Client: The target is acylphosphatase: MSAARRLKSVDYEVFGRVQGVCFRMYTEDEARKIGVVGWVKNTSKGTVTGQVQGPEEKVNSMMSWLSKVGSPSSRIDRTNFSNEKIISQLDYSNFSIRY

The starting antibody Fv is: VH: EVQLVESGGGLVQPGGSLRLSCAASGFPSDFSYGNWVRQAPGKGLEWVGEIEIKIKGYTTHYAESVKGRFTISRDDSKNSLYLQMNSLKTEDTAVYYCARLYNEPIPSTNTYVPTIPWGQGTTVTVSS VL: DIVMTQTPLSLSVTPGQPASISCKSSQSLVLSGGYSLLNWVLQKPGQSPQRLIYEASNRASGVPDRFSGSGSGTDFTLKISRVEAEDVGVYYCMQDLNYWTFGQGTKLEIK

Backbone model:
Amino acid sequence: MSAARRLKSVDYEVFGRVQGVCFRMYTEDEARKIGVVGWVKNTSKGTVTGQVQGPEEKVNSMMSWLSKVGSPSSRIDRTNFSNEKIISQLDYSNFSIRY
Amino acid sequence: EVQLVESGGGLVQPGGSLRLSCAASGFPSDFSYGNWVRQAPGKGLEWVGEIEIKIKGYTTHYAESVKGRFTISRDDSKNSLYLQMNSLKTEDTAVYYCARLYNEPIPSTNTYVPTIPWGQGTTVTVSS
Amino acid sequence: DIVMTQTPLSLSVTPGQPASISCKSSQSLVLSGGYSLLNWVLQKPGQSPQRLIYEASNRASGVPDRFSGSGSGTDFTLKISRVEAEDVGVYYCMQDLNYWTFGQGTKLEIK
Repeated sequence: MSAARRLKSVDYEVFGRVQGVCFRMYTEDEARKIGVVGWVKNTSKGTVTGQVQGPEEKVNSMMSWLSKVGSPSSRIDRTNFSNEKIISQLDYSNFSIRY
Repeated sequence: EVQLVESGGGLVQPGGSLRLSCAASGFPSDFSYGNWVRQAPGKGLEWVGEIEIKIKGYTTHYAESVKGRFTISRDDSKNSLYLQMNSLKTEDTAVYYCARLYNEPIPSTNTYVPTIPWGQGTTVTVSS
Repeated sequence: DIVMTQTPLSLSVTPGQPASISCKSSQSLVLSGGYSLLNWVLQKPGQSPQRLIYEASNRASGVPDRFSGSGSGTDFTLKISRVEAEDVGVYYCMQDLNYWTFGQGTKLEIK
């Protein structure tokens, strides 16, 4: 396997006006477009959290989207990433919205 | 190197028009919100307006003092912001700054936080 | 329309002494995530503005730790623990909850 096939996992939390703006739907759509798996959820404190897994370069692209872009009606103030690590296999088969 | 350079300032008569430009380099300017801020001689900072990024529809917003007279636009292929100023008044005399808002990573924490680079300003003088 | 009110409007400080600037907003700046969208901006003589503090208490990159921000909701404070000559300029609070609004500015001078 080339270095481009190294798998990465990262947790995220997005702060801002990110709930009630279809953020989860757009996150799911973007994750599928990029080709990453994981999940996205609203939190009780008004943030959006989740996990992204896939080829390292694709996870990095998704991290950029979660930090700079978001859904059309959202306004991202900042984004925290944690538990960033190389993994041997994916834990999910798709990208899903959790409730 | 992050750089914002305003241009197009000058002397104009009341009722006239002027177009300001702001060229950006050294950061992903197409993912940044564009802002114009002005400062009249001896006065404080006053927000003029903003333009949002492409995916948010390039939507614009203005301070009441300029609404209907000023128009903000952007050309991402040229990394540039513009301020079209019409029906200028003596009260519009100021140094005009462009400022961009975007998130960038803090190297040690893997956290993306807001950053606001500012230009040097360009002077607009409205007098007869 | 969010109005930002600063006090004092002028401050003269002996080098090495602390300084404190107050900012009040006409409405709460707290977002649902529990943080306030309040910035402190410094304009040194002859220079463009630069941000010192974001979200009321976080120092921007490269800002010395003698600068600290505090407060939440409608009442905010910027403190400089030991004023240095390079700290002269005009300090603005700025809300970014609903576009941008600046306070009137506080001119800091060395006496």

Consultant: All structures and binding changes here come from computational predictions, with nothing measured.

Client: Numbering each chain sequentially, with H: for heavy, L: for light and no prefix for the target, what does L:Glu55Tyr do?

Consultant: It is predicted to diminish binding sharply. In CDR-L2, L:Glu55 lies against Arg78 and forms a salt bridge with it. The variant has no reliable pose, plausibly because tyrosine cannot supply the negative charge.

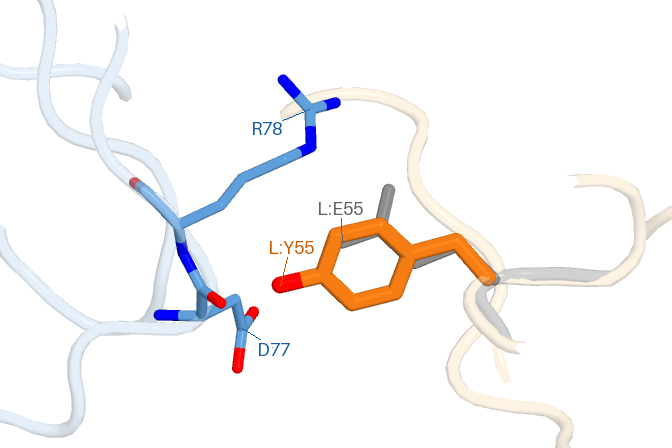
L:Glu55Tyr is overlaid on the earlier pose near Asp77 and Arg78, with the old side chain gray, the new one orange and target residues blue. Only one of the repeated predictions is pictured each time, with dashes for its possible hydrogen bonds; the discussion ignores those that don't recur across predictions.

Client: What about L:Glu55Asp?

Consultant: Predicted affinity is essentially unchanged, so the start remains the incumbent. Aspartate keeps the Arg78 salt bridge, suggesting that charge is what matters here. It also sits near the like-charged Asp77, and L:Tyr35 loses hydrogen bonds while H:Thr111 and L:Ser32 gain them.

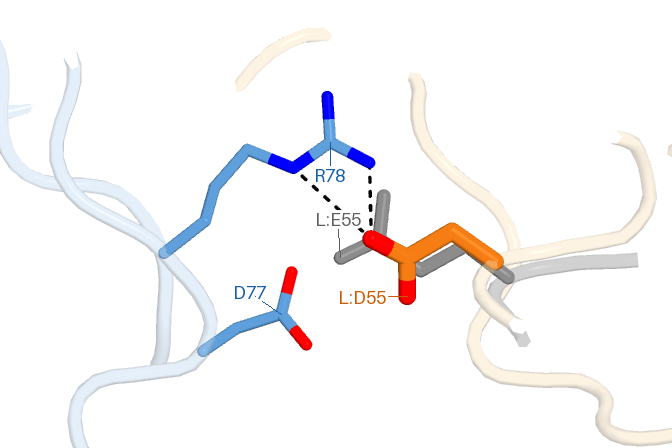
L:Glu55Asp is shown with Asp77 and Arg78.

Client: How does H:Tyr33Gln fare?

Consultant: It ranks worse. The CDR-H1 tyrosine rests against Arg75, whereas glutamine finds no lasting contact. Arg75 gains hydrogen bonds to the light-chain backbone but loses its salt bridge with H:Glu50, so the ring may help position it.

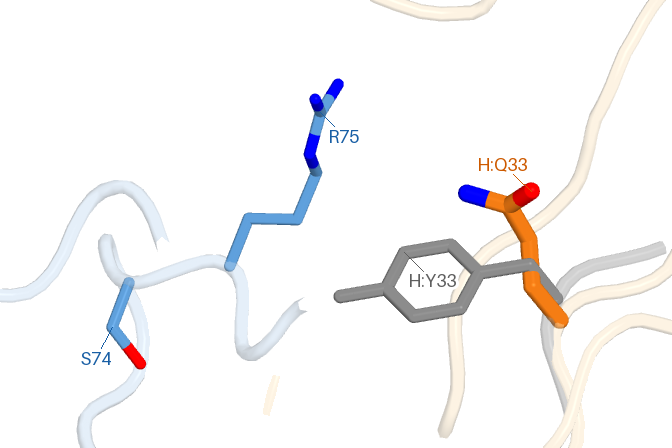
H:Tyr33Gln is shown with Ser74 and Arg75.

Client: And H:Lys56Leu, in CDR-H2?

Consultant: Predicted affinity decreases greatly. The lysine touches Pro72 and hydrogen-bonds to the backbone of Val69, Ser71 and Ser74, as well as the Ser74 side chain. Leucine's side chain cannot donate such bonds, which may explain why no dependable binding mode emerges.

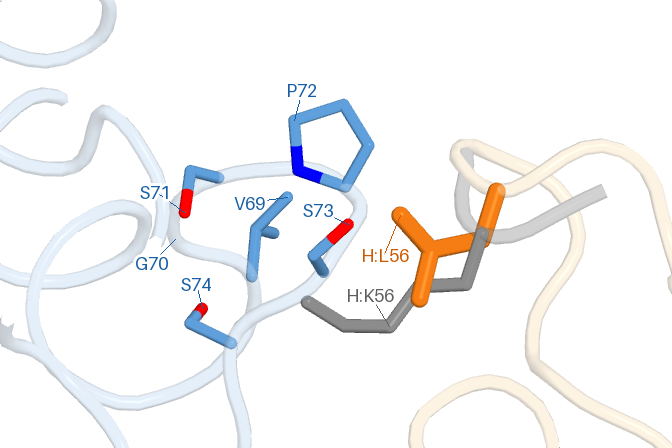
H:Lys56Leu appears beside the target stretch from Val69 to Ser74.

Client: What happens with H:Asn103Met?

Consultant: The predicted effect is strongly negative. This CDR-H3 asparagine hydrogen-bonds to the Ser67 backbone. The variant's placement is uncertain, but a longer, nonpolar side chain probably suits that polar partner poorly.

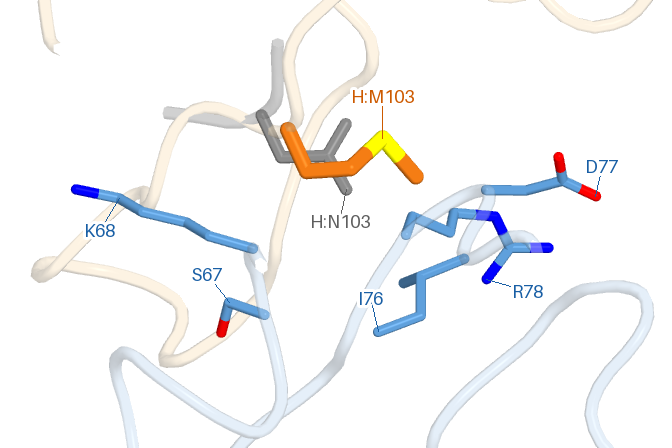
H:Asn103Met is overlaid on the earlier pose near Ser67, Lys68 and Ile76 to Arg78.

Client: What does the H:Tyr112Ile trial show?

Consultant: It ranks far worse. Also in CDR-H3, H:Tyr112 nestles against Ser67, Lys68 and Phe81, while its backbone pairs with that of Thr79. Isoleucine yields no convincing complex, perhaps because a short, branched side chain cannot cover the same surface.

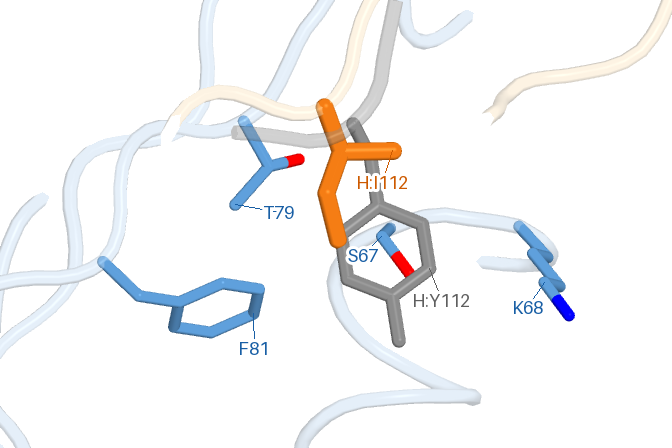
H:Tyr112Ile is shown with Ser67, Lys68, Thr79 and Phe81.

Client: And H:Tyr112Leu?

Consultant: This substitution is also expected to reduce affinity greatly, and its pose is unresolved. Moving the branch point does not rescue it, so hydrophobicity alone seems unable to replace the ring beside Phe81.

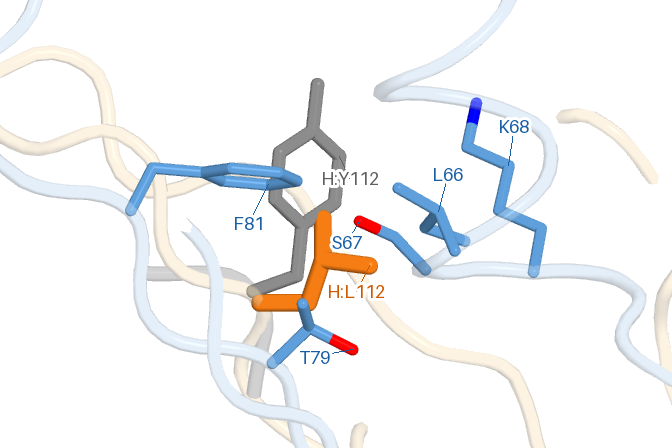
H:Tyr112Leu is overlaid on the earlier pose near Leu66 to Lys68, Thr79 and Phe81.

Client: How about H:Lys56Phe?

Consultant: It is predicted to diminish binding severely, leaving no trustworthy pose. Phenylalanine offers bulk, but the loop around Ser71 apparently needs the hydrogen bonds of lysine's ammonium group.

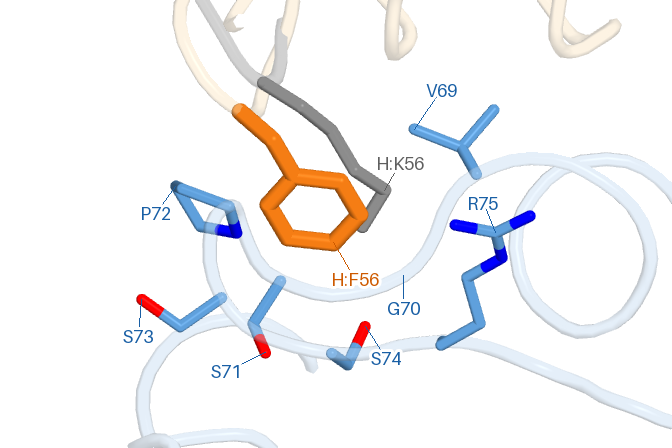
H:Lys56Phe is overlaid on the earlier pose beside Val69 to Arg75.

Client: What does L:Tyr35Arg do?

Consultant: Predicted affinity decreases steeply. This CDR-L1 tyrosine contacts Phe15 and Asp77, and hydrogen-bonds to Asp77 and the Gly16 backbone. Arginine could in principle pair with Asp77, yet the variant cannot be placed reliably. Lost aromatic packing or repulsion from Arg78 may be responsible.

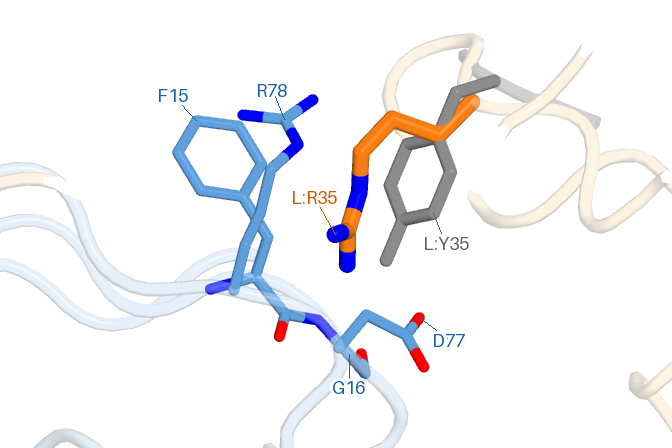
L:Tyr35Arg is overlaid on the earlier pose near Phe15, Gly16, Asp77 and Arg78.

Client: And L:Leu31Trp, in the same loop?

Consultant: It ranks about level with the incumbent and is not kept. Leucine touches Gly16, while tryptophan lies against Arg17 and hydrogen-bonds to the Gln19 backbone. CDR-H3 gains contacts too, but L:Gly33 lets go of Lys45 and L:Tyr35 of Asp77, so gains and losses may cancel.

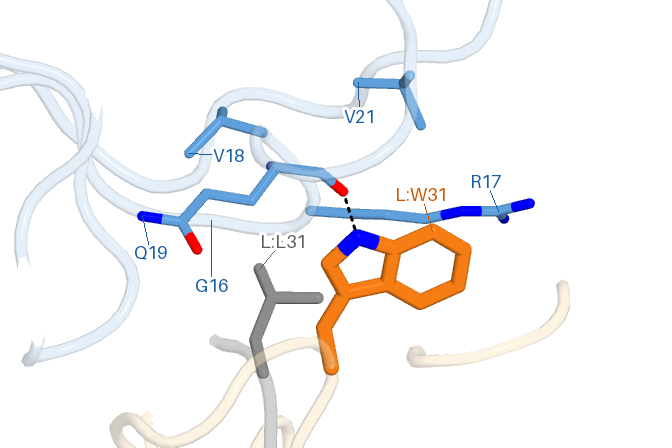
L:Leu31Trp is shown near Gly16 to Gln19 and Val21, with the old binder overlaid on the new pose.

Client: How does L:Tyr35Glu compare?

Consultant: The predicted effect is negative. Glutamate still touches Phe15 and adds a salt bridge with Arg78, but it gives up tyrosine's hydrogen bonds and brings negative charge near Asp77. With opposite target charges side by side, a neutral ring seems to fit better than either charged replacement.

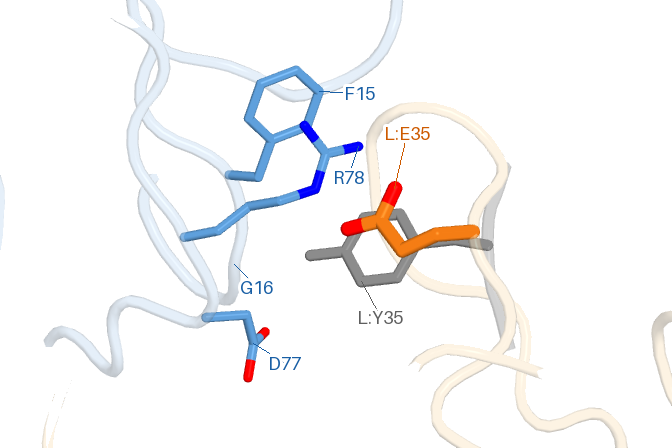
L:Tyr35Glu is shown with Phe15, Gly16, Asp77 and Arg78.

Client: What about H:Lys56Gln?

Consultant: It ranks far worse, with no settled pose. Glutamine can donate hydrogen bonds, but it is shorter than lysine and neutral. Taken with leucine and phenylalanine, this suggests that the target loop's backbone oxygens favor a positive charge on a long, flexible arm.

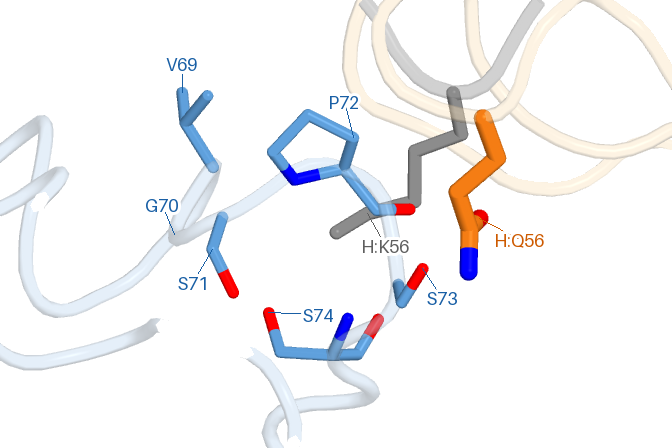
H:Lys56Gln is overlaid on the earlier pose beside Val69 to Ser74.

Client: And H:Tyr112Gln?

Consultant: Predicted affinity decreases sharply, and the binding mode is again unclear. A polar amide fails just as the aliphatic side chains do, pointing to tyrosine's broad, flat ring as what suits Ser67, Lys68 and Phe81.

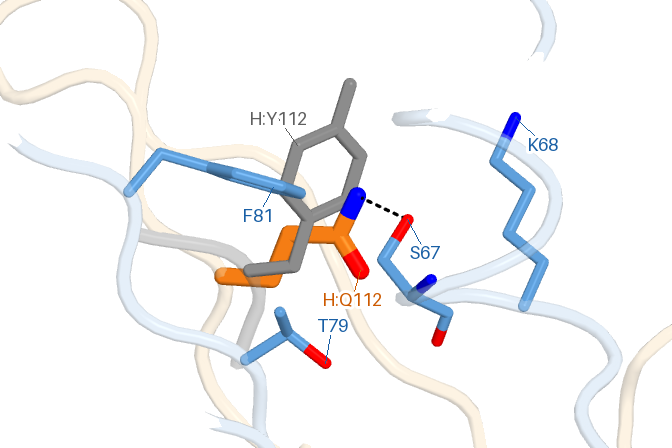
H:Tyr112Gln is shown with Ser67, Lys68, Thr79 and Phe81.

Client: What comes of L:Leu37Asn?

Consultant: It is expected to reduce affinity greatly. The CDR-L1 leucine sits against Asp77, and asparagine gives no credible pose. Leucine's nonpolar shape may support the local fit, though that contact alone hardly explains so large a loss.

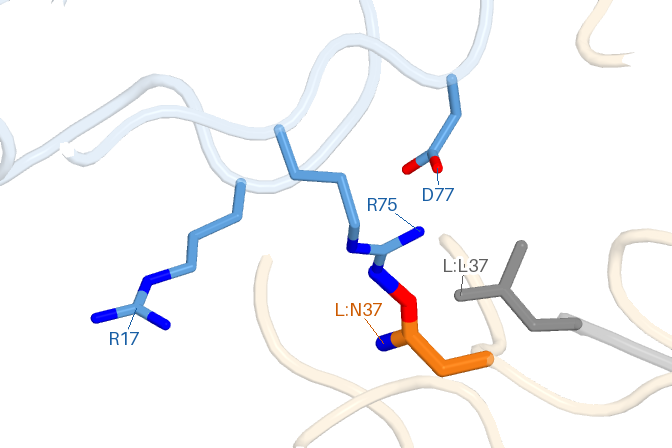
L:Leu37Asn is shown with Arg17, Arg75 and Asp77.

Client: How does H:Pro114Arg fare?

Consultant: It is predicted to boost binding and becomes the incumbent. The CDR-H3 proline only grazes Asp77, whereas arginine lies against Arg75 and Asp77 and forms a salt bridge with the latter. That pairing presumably outweighs the like charge of Arg75. Nearby, H:Thr111 and H:Val113 gain packing against Arg78 as L:Glu55 loses it, and H:Thr111 hydrogen-bonds to Asn80.

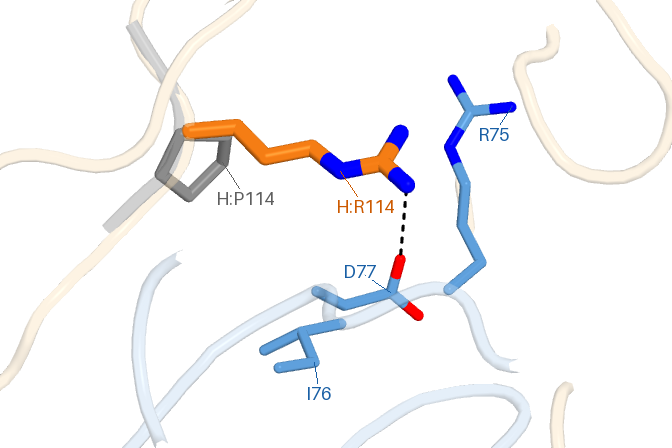
H:Pro114Arg is shown with Arg75, Ile76 and Asp77.

Client: What does L:Trp100Leu do on that background?

Consultant: Predicted affinity increases greatly, so the incumbent now carries H:Pro114Arg + L:Trp100Leu. Neither side chain at this CDR-L3 position touches the target consistently, so direct contacts do not explain the result. The smaller residue may let neighboring loops settle differently: H:Arg114 gains a hydrogen bond to the Ile76 backbone and stops pressing on Arg75, while L:Leu31 reaches Asp77. L:Tyr35, however, loses its bond to Gly16.

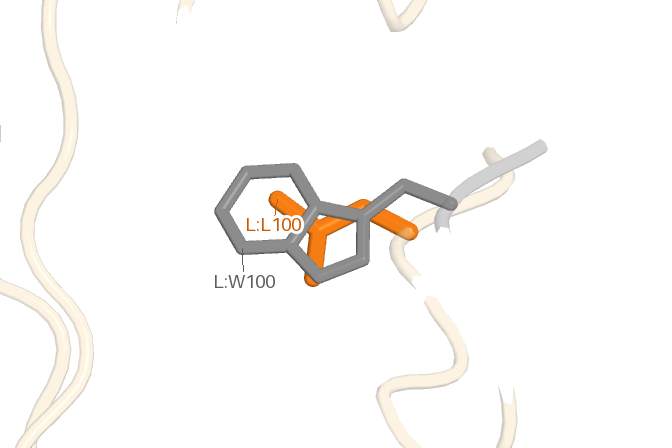
L:Trp100Leu is shown with no target residue close enough to draw.

Client: And H:Ile55Pro?

Consultant: It ranks better than the incumbent and is kept. Both residues touch Val69 from CDR-H2, so the local contact offers little explanation. Proline restricts the backbone and might steady the adjacent H:Lys56. Elsewhere, L:Ser32 and L:Gly33 gain hydrogen bonds to the backbone of Gly16 and Lys45 respectively, while H:Thr111 loses its packing against Asn80.

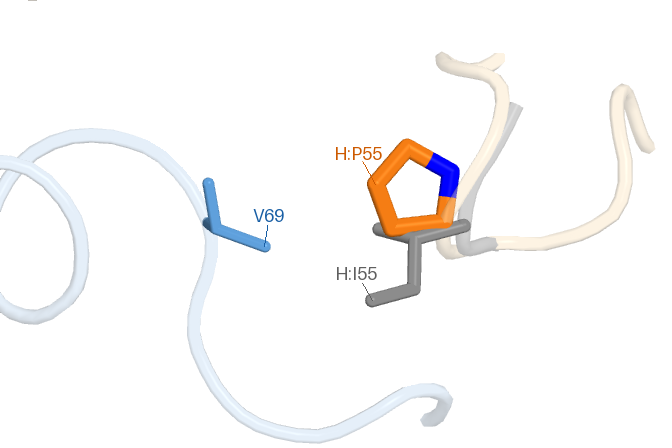
H:Ile55Pro is shown with Val69.

Client: Which design ranks best overall?

Consultant: The one carrying H:Ile55Pro + H:Pro114Arg + L:Trp100Leu ranks far better than the start, and its interface is predicted with confidence. Its sequence is: VH: EVQLVESGGGLVQPGGSLRLSCAASGFPSDFSYGNWVRQAPGKGLEWVGEIEIKPKGYTTHYAESVKGRFTISRDDSKNSLYLQMNSLKTEDTAVYYCARLYNEPIPSTNTYVRTIPWGQGTTVTVSS VL: DIVMTQTPLSLSVTPGQPASISCKSSQSLVLSGGYSLLNWVLQKPGQSPQRLIYEASNRASGVPDRFSGSGSGTDFTLKISRVEAEDVGVYYCMQDLNYLTFGQGTKLEIK

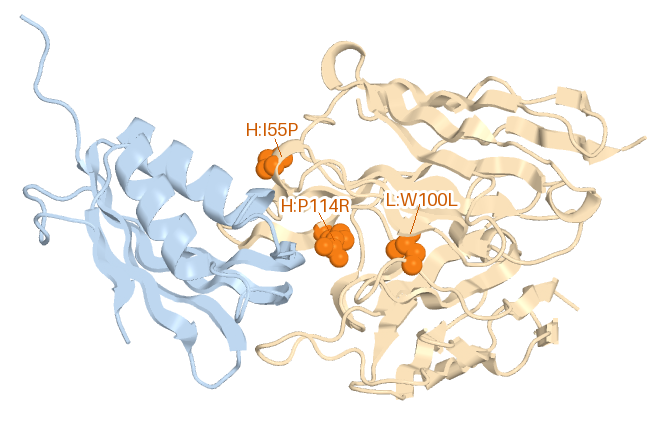
The final complex is shown with the target pale blue, the binder pale orange and the side chains that differ from the start as orange spheres.

Client: What does this target want from a binder?

Consultant: The predictions favor complementary charges along Arg75, Asp77 and Arg78, supplied respectively by H:Glu50, H:Arg114 and an acidic residue at L:55. They also favor hydrogen-bond donors for exposed target backbone, namely H:Lys56 for Val69, Ser71 and Ser74, and H:Asn103 for Ser67 and Ile76. Tyrosine is preferred at H:33 against Arg75, at H:112 against Phe81 and at L:35 against Phe15, and leucine at L:37 beside Asp77. Leucine at L:100 and proline at H:55 are expected to help too, possibly by shaping the loops.

The predictions argue against removing the charge at H:56 or L:55, trading those tyrosines for nonaromatic residues, putting methionine at H:103 or putting asparagine at L:37. Even a new salt bridge, as at L:35, may not repay a lost ring and a like charge nearby.